# Side-chain swaps in a minibinder against PhoP

The target is the virulence transcriptional regulatory protein PhoP from Oceanospirillales, and the binder is an 82-residue minibinder.

Target sequence: MHIAIVEDNPDLRTELEYLLTHSGYTVTAVSTAADFYRCLNAADGGIDVVLLDLGLPDEDGLSVARKIKGIPGMVVIMLTARGHLKDRVDGLESGADAYLTKPVNVMELIAVIESVTRRVRVERGVNQPAGVADQFSIDSSGRRLFLPDGNTVSLTRSEGVVIKVLSGYGMETVSRRSISEALGQDYMHYDERRLEAIISRLRKKLRESYPEMEVIKAARGIGYQLLVPVEQV

Starting binder sequence: HYHPRRYTAEELIKQLRERLDIFKYYLGLYEDAVSFLRRIRFLFKSEEDLREFAREFYRIMYGVEESEEDEEDVEGFVEEVL

Structure prediction before any mutation:
Amino acid sequence: MHIAIVEDNPDLRTELEYLLTHSGYTVTAVSTAADFYRCLNAADGGIDVVLLDLGLPDEDGLSVARKIKGIPGMVVIMLTARGHLKDRVDGLESGADAYLTKPVNVMELIAVIESVTRRVRVERGVNQPAGVADQFSIDSSGRRLFLPDGNTVSLTRSEGVVIKVLSGYGMETVSRRSISEALGQDYMHYDERRLEAIISRLRKKLRESYPEMEVIKAARGIGYQLLVPVEQV
Amino acid sequence: HYHPRRYTAEELIKQLRERLDIFKYYLGLYEDAVSFLRRIRFLFKSEEDLREFAREFYRIMYGVEESEEDEEDVEGFVEEVL
């Protein structure tokens, strides 16, 4: 991921370049809007994220943000001195995707970048060749999933509960509430973030162990479903 | 210039708690949390500090109390970060 830093303060520019480079980003740091436009026009790999100071010496940072607003896939993050900008930006219909208040906290900076730039997970649907047996089974304890290729996947307690609940609905969509209740969460107090964490890790584990096809599908805004039959043994 | 300042798990847990609403807003999705922790590895004094922070991060962010039942999920997250 390629990040451009547009900041005229040399100490802050050096600090940001250092932090982001050590975080594993590709970084281009410039001090003016003119130099940014030059990099933007010359960048063969493209710029994915712009950290854009409002107080540039040659052009207002909001003007820069408006000019690049329509560029597909580009994320604009503004650096602001204080909360005063919120009132101006709200009144001017900003082109920015996020705002950071100076002084910049390193964990907050990286959290914002990762959140705003998060890539959409690409679901893989792969048809099995004719003659491949697709028998999945889960043991009675919910701790082992047996794959059609003879491999096994070790499951946590929570992951086993999820697969068992889904298998009980015969590949129909199961609501988030139904799955959370099976995990022992109260209807009035269940936390969808916990379920999402369990499902995400389980789906990754299945993709690594059985890359031939997707086993669990998310039905956005509804819940989850198995795409294969799983037998309880 | 200089080597980056490196932190203990305790120092970064304090920063997480001080700004918890911000981190919950931006890192509510599991994959974003994993990517975030991988990006900040260079901040830690040791791998042990990273492991300790990742455990507490998971518990704080997902409302998981210390319990034997959920420890496997916590350790699964730690291993994915590493």

The site is largely helical. It includes one target helix carrying Tyr18, Leu19, His22 and Ser23, another running from Val106 to Arg118, and an arginine-rich region further along the chain. All structures and outcomes here are computed, and none has been tested by experiment.

Each trial makes one or more swaps in the reference, meaning the best design so far.

## Trial 1: Asp32→Val

With Asp32→Val on the binder, predicted binding goes up against the starting design. The aspartate lies against the target's Arg118 and forms a salt bridge with it. Valine gives up that charge pair but touches Glu114 and Ser115 as well as Arg118. A snug nonpolar fit seems to be worth more here than the bridge. The variant becomes the reference.

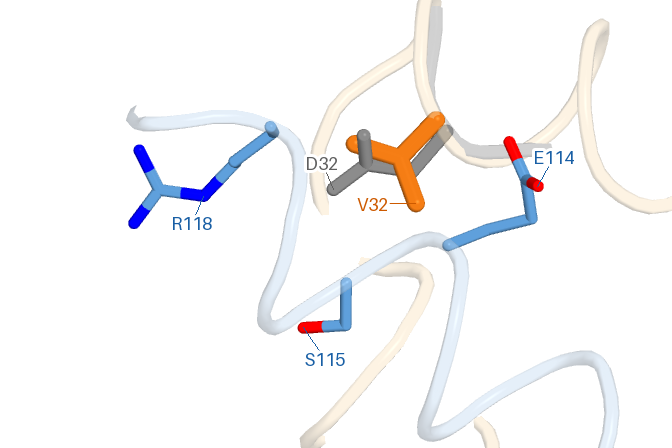
Asp32→Val beside Glu114, Ser115 and Arg118, with the old side chain gray, the new one orange and target residues blue. The close-ups each come from a single predicted structure, whose polar contacts are dashed; some don't hold up in repeat predictions, and the text doesn't count them.

## Trial 2: Leu29→Asp/Glu31→Asp

Leu29→Asp/Glu31→Asp is predicted to be favorable for binding. Binder position 29 loses its packing against the target's Arg118, while position 31, previously without a steady partner, forms salt bridges with Arg118 and Lys204. Acidic groups suit this basic patch, though the credit cannot be divided between the swaps. Both are carried forward.

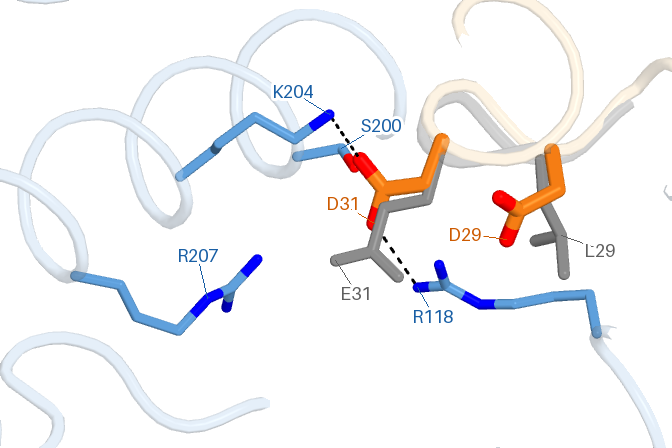
Leu29→Asp/Glu31→Asp near the target's Arg118, Ser200, Lys204 and Arg207.

## Trial 3: Phe23→Ile/Val32→Ala/Glu80→Gln

Consider Phe23→Ile/Val32→Ala/Glu80→Gln. Relative to the reference, predicted affinity is sharply lowered. The binder's Phe23 spans the target's Met107, Glu108 and Ala111, whereas isoleucine reaches only Met107. Ala32 merely grazes the surface that valine covers, and Gln80 loses the salt bridge to the target's Lys204. Any of these losses could contribute, and none of the swaps is kept.

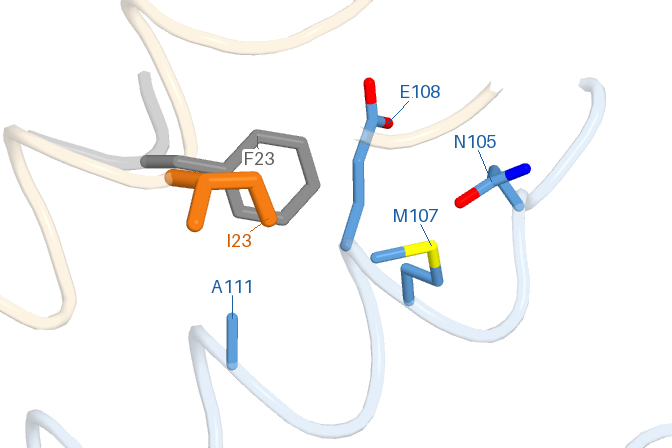
Phe23→Ile beside the target's Asn105, Met107, Glu108 and Ala111.

## Trial 4: Arg39→Tyr/Leu43→Gly

The Arg39→Tyr/Leu43→Gly variant is predicted to be a far weaker binder than the reference. In the reference, Arg39 hydrogen-bonds to the target's backbone at Ser23 and Gly24 and pairs with Glu114, while Leu43 rests on Val106. The variant cannot be placed reliably, so its contacts are unknown. Tyrosine lacks the charge, and glycine removes a side chain and tends to destabilize helices, so either could be responsible. Both are discarded.

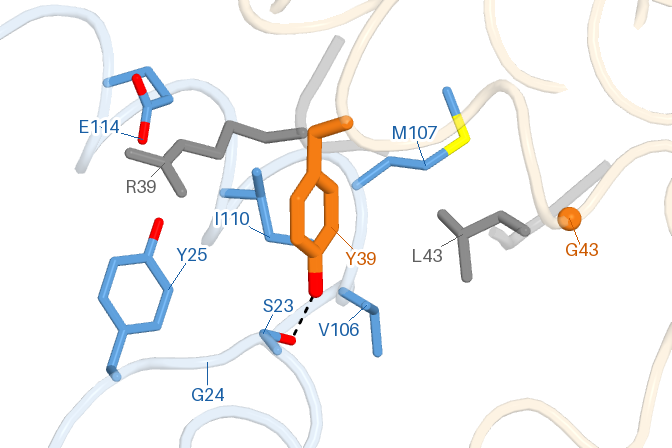
Arg39→Tyr/Leu43→Gly with target residues including Ser23, Gly24, Val106 and Glu114.

## Trial 5: His3→Gln/Leu16→Glu

The complex with the binder bearing His3→Gln/Leu16→Glu is predicted to be about as tight as with the reference. Position 3 loses a faint contact with the target's Tyr18. Glu16 sits more firmly on Met107 than leucine does and hydrogen-bonds to Asn105. However, the binder's Gln15 loses its own bond to Asn105, and its Arg19 loses a salt bridge to Glu108. Gains and losses may cancel, and the reference stays.

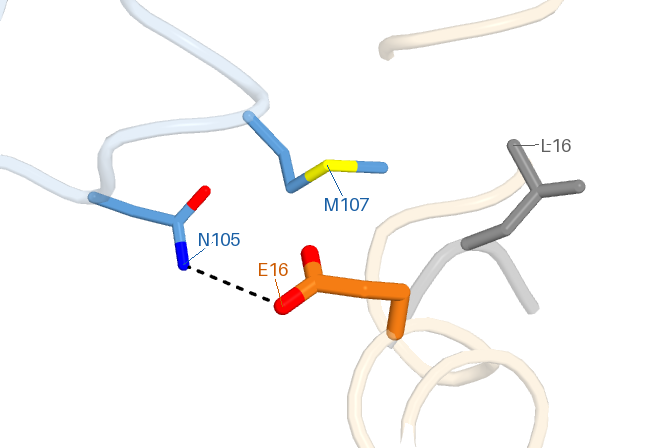
Leu16→Glu beside the target's Asn105 and Met107.

## Trial 6: Tyr62→Phe

Tyr62→Phe on the binder brings computed binding up relative to the reference. Tyrosine touches the target's Ala197. Phenylalanine keeps that contact, adds Arg193 and makes a backbone-to-backbone hydrogen bond with Arg194. Elsewhere, the binder's Asp29 gains a salt bridge to Arg118. Removing the hydroxyl may let the ring settle closer to the target. The swap is kept.

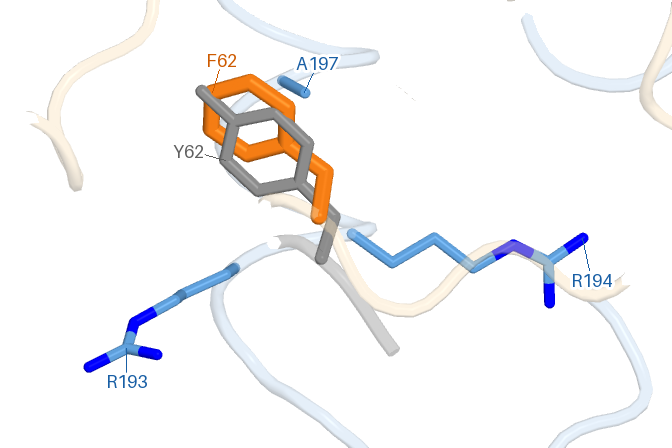
Tyr62→Phe beside the target's Arg193, Arg194 and Ala197.

## Trial 7: Met61→Asp

Met61→Asp is predicted to be unfavorable for binding. Methionine only brushes the target's Arg193, and aspartate forms no lasting contact despite its complementary charge. The binder's Asp29 also loses its bridge to Arg118. The cost may be indirect, since aspartate is a poorer helix former than methionine. Met61 stays.

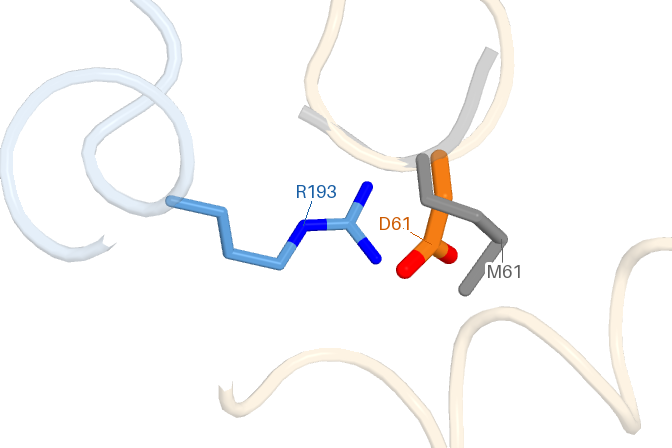
Met61→Asp near the target's Arg193.

## Trial 8: Pro4→Ile

Consider Pro4→Ile. Relative to the reference, modelled affinity is neither raised nor lowered. Proline, in the binder's N-terminal loop, lies on the target's Tyr18, and isoleucine extends the contact to His22. Touching more of the target brings no clear benefit here, and the swap is not adopted.

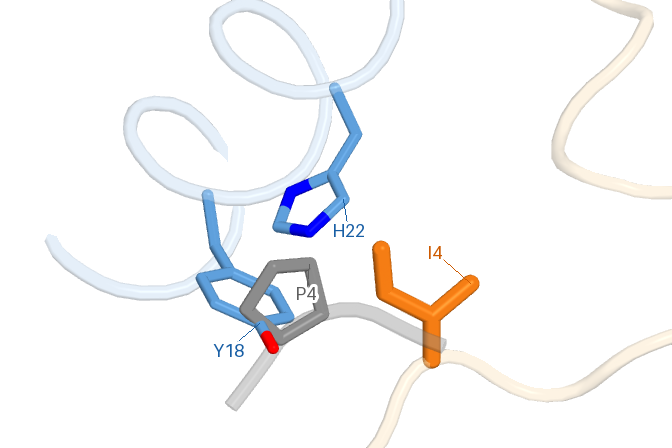
Pro4→Ile beside the target's Tyr18 and His22.

## Trial 9: Phe42→Leu

The Phe42→Leu variant is expected to bind more weakly than the reference. Both side chains sit against the target's Leu19, His22 and Ser23, so the partners alone do not explain the drop. A broad aromatic ring plausibly covers this surface better than the smaller leucine. Phe42 is retained.

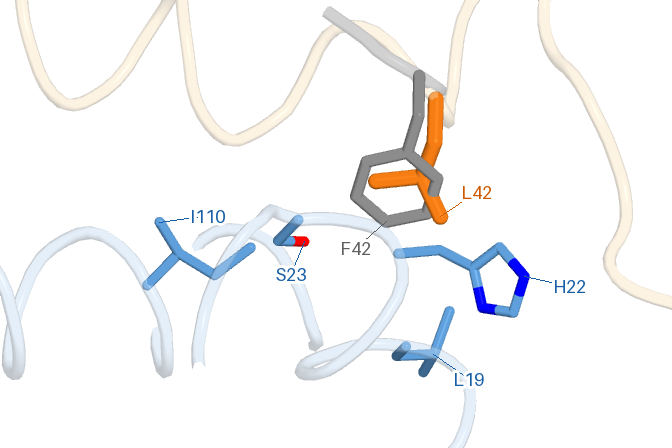
Phe42→Leu among the target's Leu19, His22, Ser23 and Ile110.

## Trial 10: Tyr26→Glu

With Tyr26→Glu on the binder, the modelled complex is likely looser than with the reference. Glutamate keeps tyrosine's contacts with the target's Ala111, Val112 and Ser115, including the backbone hydrogen bond, and adds another bond to Ser115. That addition probably cannot repay the cost of losing a ring and pressing a charge against nonpolar residues. Tyr26 stays.

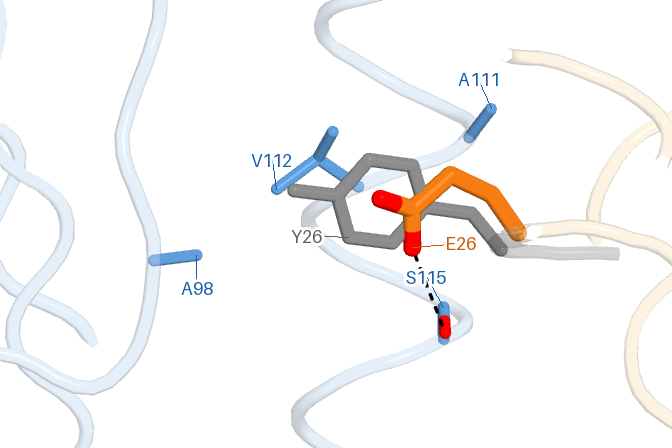
Tyr26→Glu beside the target's Ala111, Val112 and Ser115.

## Trial 11: Leu12→Ile

Leu12→Ile on the binder takes predicted binding down from the reference. Either isomer touches the target's Met107, but with isoleucine the binder's Gln15 trades its hydrogen bond to Asn105 for contact with Met107, and Asp29 loses its bridge to Arg118. Branching closer to the backbone may disturb how this helix sits. The swap is dropped.

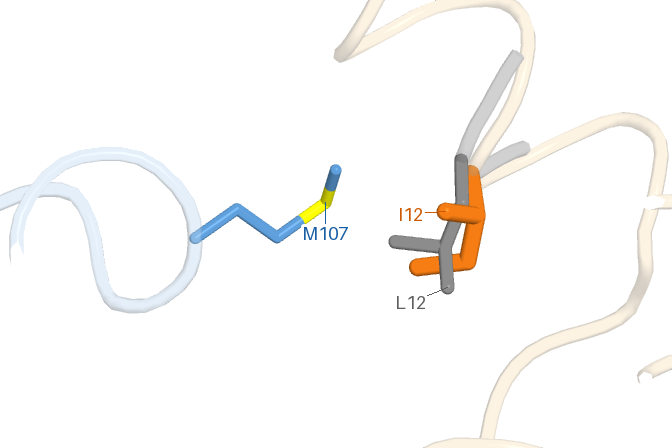
Leu12→Ile beside the target's Met107.

## Trial 12: Ile40→Asp

Ile40→Asp is predicted to be strongly unfavorable for binding. Isoleucine nestles against the target's Met107 and Ile110, and with aspartate no dependable binding arrangement emerges. A carboxylate here would have to shed water with no positive partner to compensate, which probably explains the size of the loss. Ile40 remains.

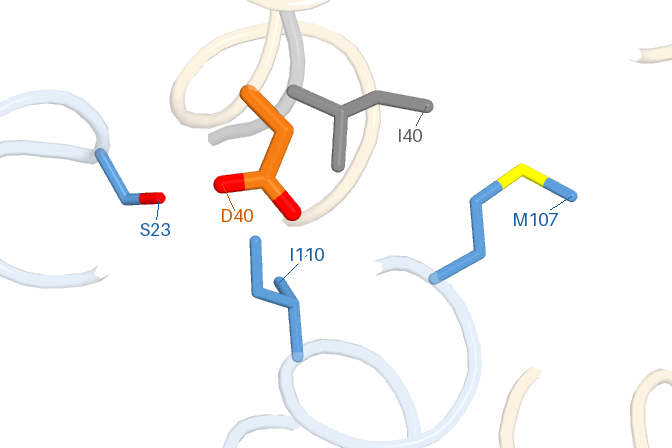
Ile40→Asp, overlaid on the earlier design's pose, near the target's Ser23, Met107 and Ile110.

## Trial 13: Leu43→Arg

Consider Leu43→Arg. Relative to the reference, computed affinity is lowered. Arginine still touches the target's Val106, as leucine does, but gains no salt bridge, and the binder's Gln15 loses its bond to Asn105. This nonpolar spot appears to prefer an uncharged, hydrophobic side chain. Leu43 is kept.

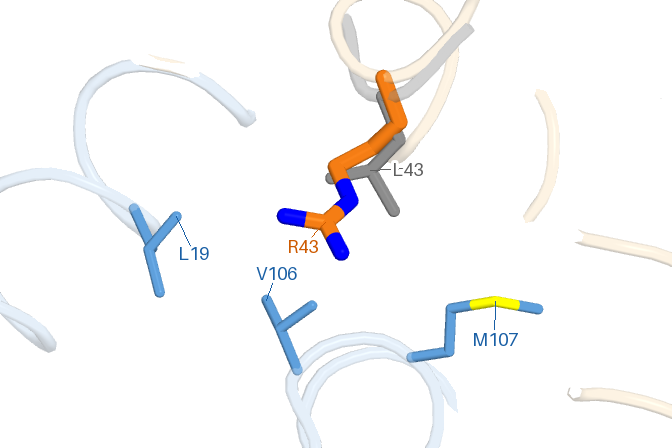
Leu43→Arg near the target's Leu19, Val106 and Met107.

## Trial 14: Arg39→Leu

The Arg39→Leu variant is a much weaker predicted binder than the reference. Leucine preserves the packing against the target's Ser23, Tyr25, Ile110 and Glu114, along with the hydrogen bond from its own backbone to Ser23. It loses the salt bridge to Glu114 and arginine's bonds to the backbone of Ser23 and Gly24. A new bond from the binder's Ser35 to Glu114 does not make up the difference.

Arginine's charged, hydrogen-bonding tip therefore seems essential, and its absence could also account for trial 4. Arg39 stays.

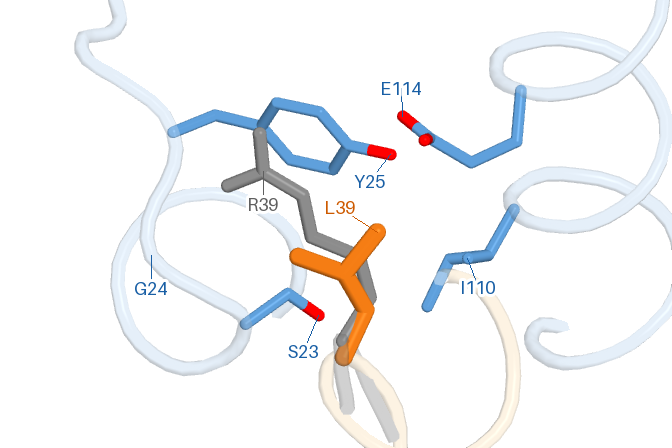
Arg39→Leu among the target's Ser23, Gly24, Tyr25, Ile110 and Glu114.

## Trial 15: Val32→Asp

The complex with the binder bearing Val32→Asp is predicted to be far looser than with the reference. Restoring the starting residue recovers its salt bridge to the target's Arg118 but forfeits the packing on Glu114 and Ser115. This supports the reading of trial 1. The aspartate may also be repelled by Glu114 and by the binder's own Asp29 and Asp31. Valine is retained.

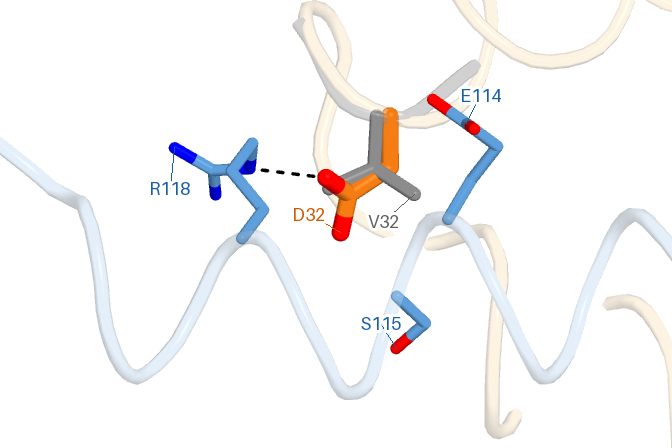
Val32→Asp beside the target's Glu114, Ser115 and Arg118.

## Trial 16: Pro4→Ile/Tyr30→His/Asp70→Arg

With Pro4→Ile/Tyr30→His/Asp70→Arg on the binder, predicted binding is up on the reference. The pose shifts, and Ile4 touches the target's Leu19 and His22 in addition to Tyr18. Tyr30 lies on Ala197, Ser200 and Arg201, whereas His30 only skims Arg143 and Leu155. Position 70 loses its salt bridge to Arg194 and finds no regular partner.

These local contacts do not readily explain the gain. Pro4→Ile alone is neutral in trial 8, so the benefit may come from the other swaps or from the combination and its new pose. All three are carried forward.

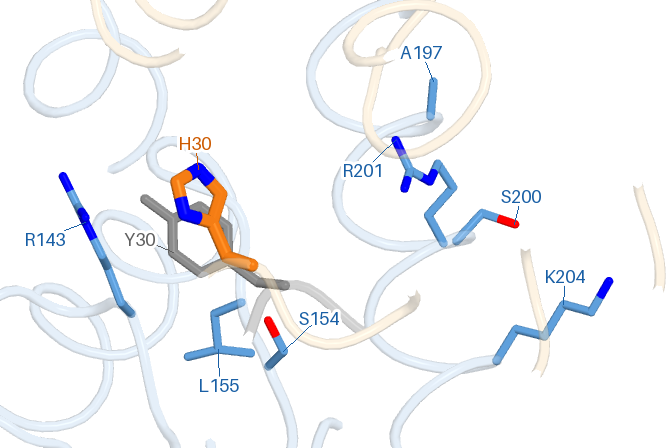
Tyr30→His with target residues including Arg143, Leu155, Ala197, Ser200 and Arg201.

## Trial 17: His30→Tyr/Gly76→Ser

His30→Tyr/Gly76→Ser is predicted to be neutral for binding. The pose shifts again. His30's light contacts with the target's Arg143 and Leu155 disappear, as does Gly76's with Arg157, and neither replacement settles against the target. Both positions seem peripheral in this design, and the reference is unchanged.

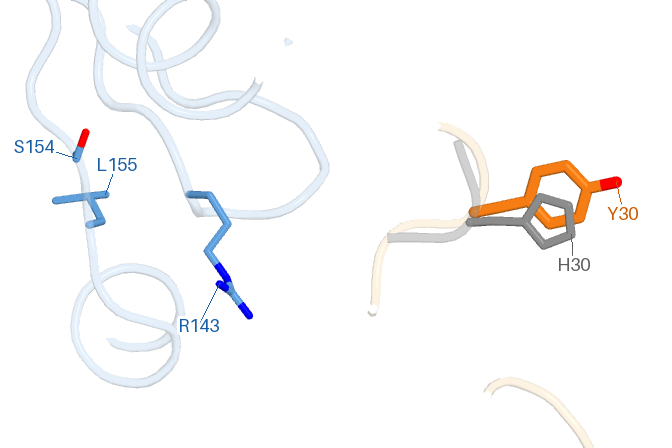
His30→Tyr near the target's Arg143, Ser154 and Leu155.

## The final design

The best design overall comes from trial 16. It carries Pro4→Ile/Leu29→Asp/Tyr30→His/Glu31→Asp/Asp32→Val/Tyr62→Phe/Asp70→Arg and is predicted to bind far better than the starting design, with a confidently modelled interface.

Final binder sequence: HYHIRRYTAEELIKQLRERLDIFKYYLGDHDVAVSFLRRIRFLFKSEEDLREFAREFYRIMFGVEESEEREEDVEGFVEEVL

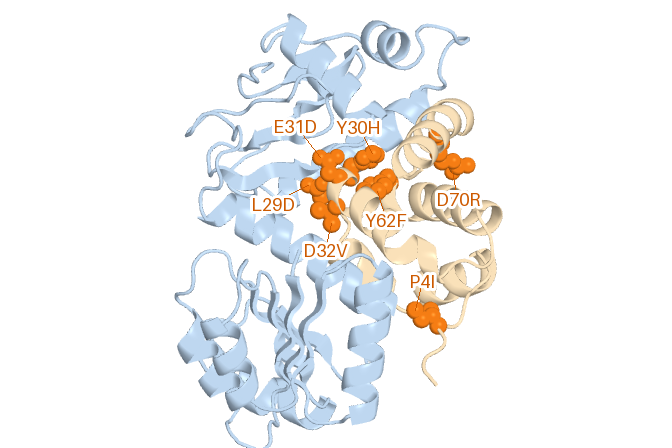
The whole final complex, with the target pale blue, the binder pale orange and side chains that differ from the start as orange spheres.

## What this target wants from a binder

The predictions favor hydrophobic coverage of the target helix from Val106 to Arg118. On the binder, that means Leu12, Ile40 and Leu43 toward the Val106 end, an aromatic Tyr26 over Ala111 and Val112, and a compact Val32 against Glu114, Ser115 and Arg118. Phe23 and Phe36 also cover this helix, although neither is tested alone. Against the target's Leu19, His22 and Ser23, binder position 42 does better with phenylalanine than leucine.

The key polar anchor appears to be the binder's Arg39, which engages both Glu114 and the target's backbone at Ser23 and Gly24. At the rim, the final model pairs the binder's Asp31, Asp73 and Glu80 with the target's Arg118, Arg157 and Arg143, respectively. Phe62 is favored when introduced, but has no steady target contact in the final pose.

The predictions argue against charges at binder positions 26, 32, 40 and 43, against aspartate at 61, and against removing Arg39. Even a conservative swap such as Leu12→Ile can carry a cost, and an added hydrogen bond or salt bridge is not expected to help when it replaces good nonpolar packing.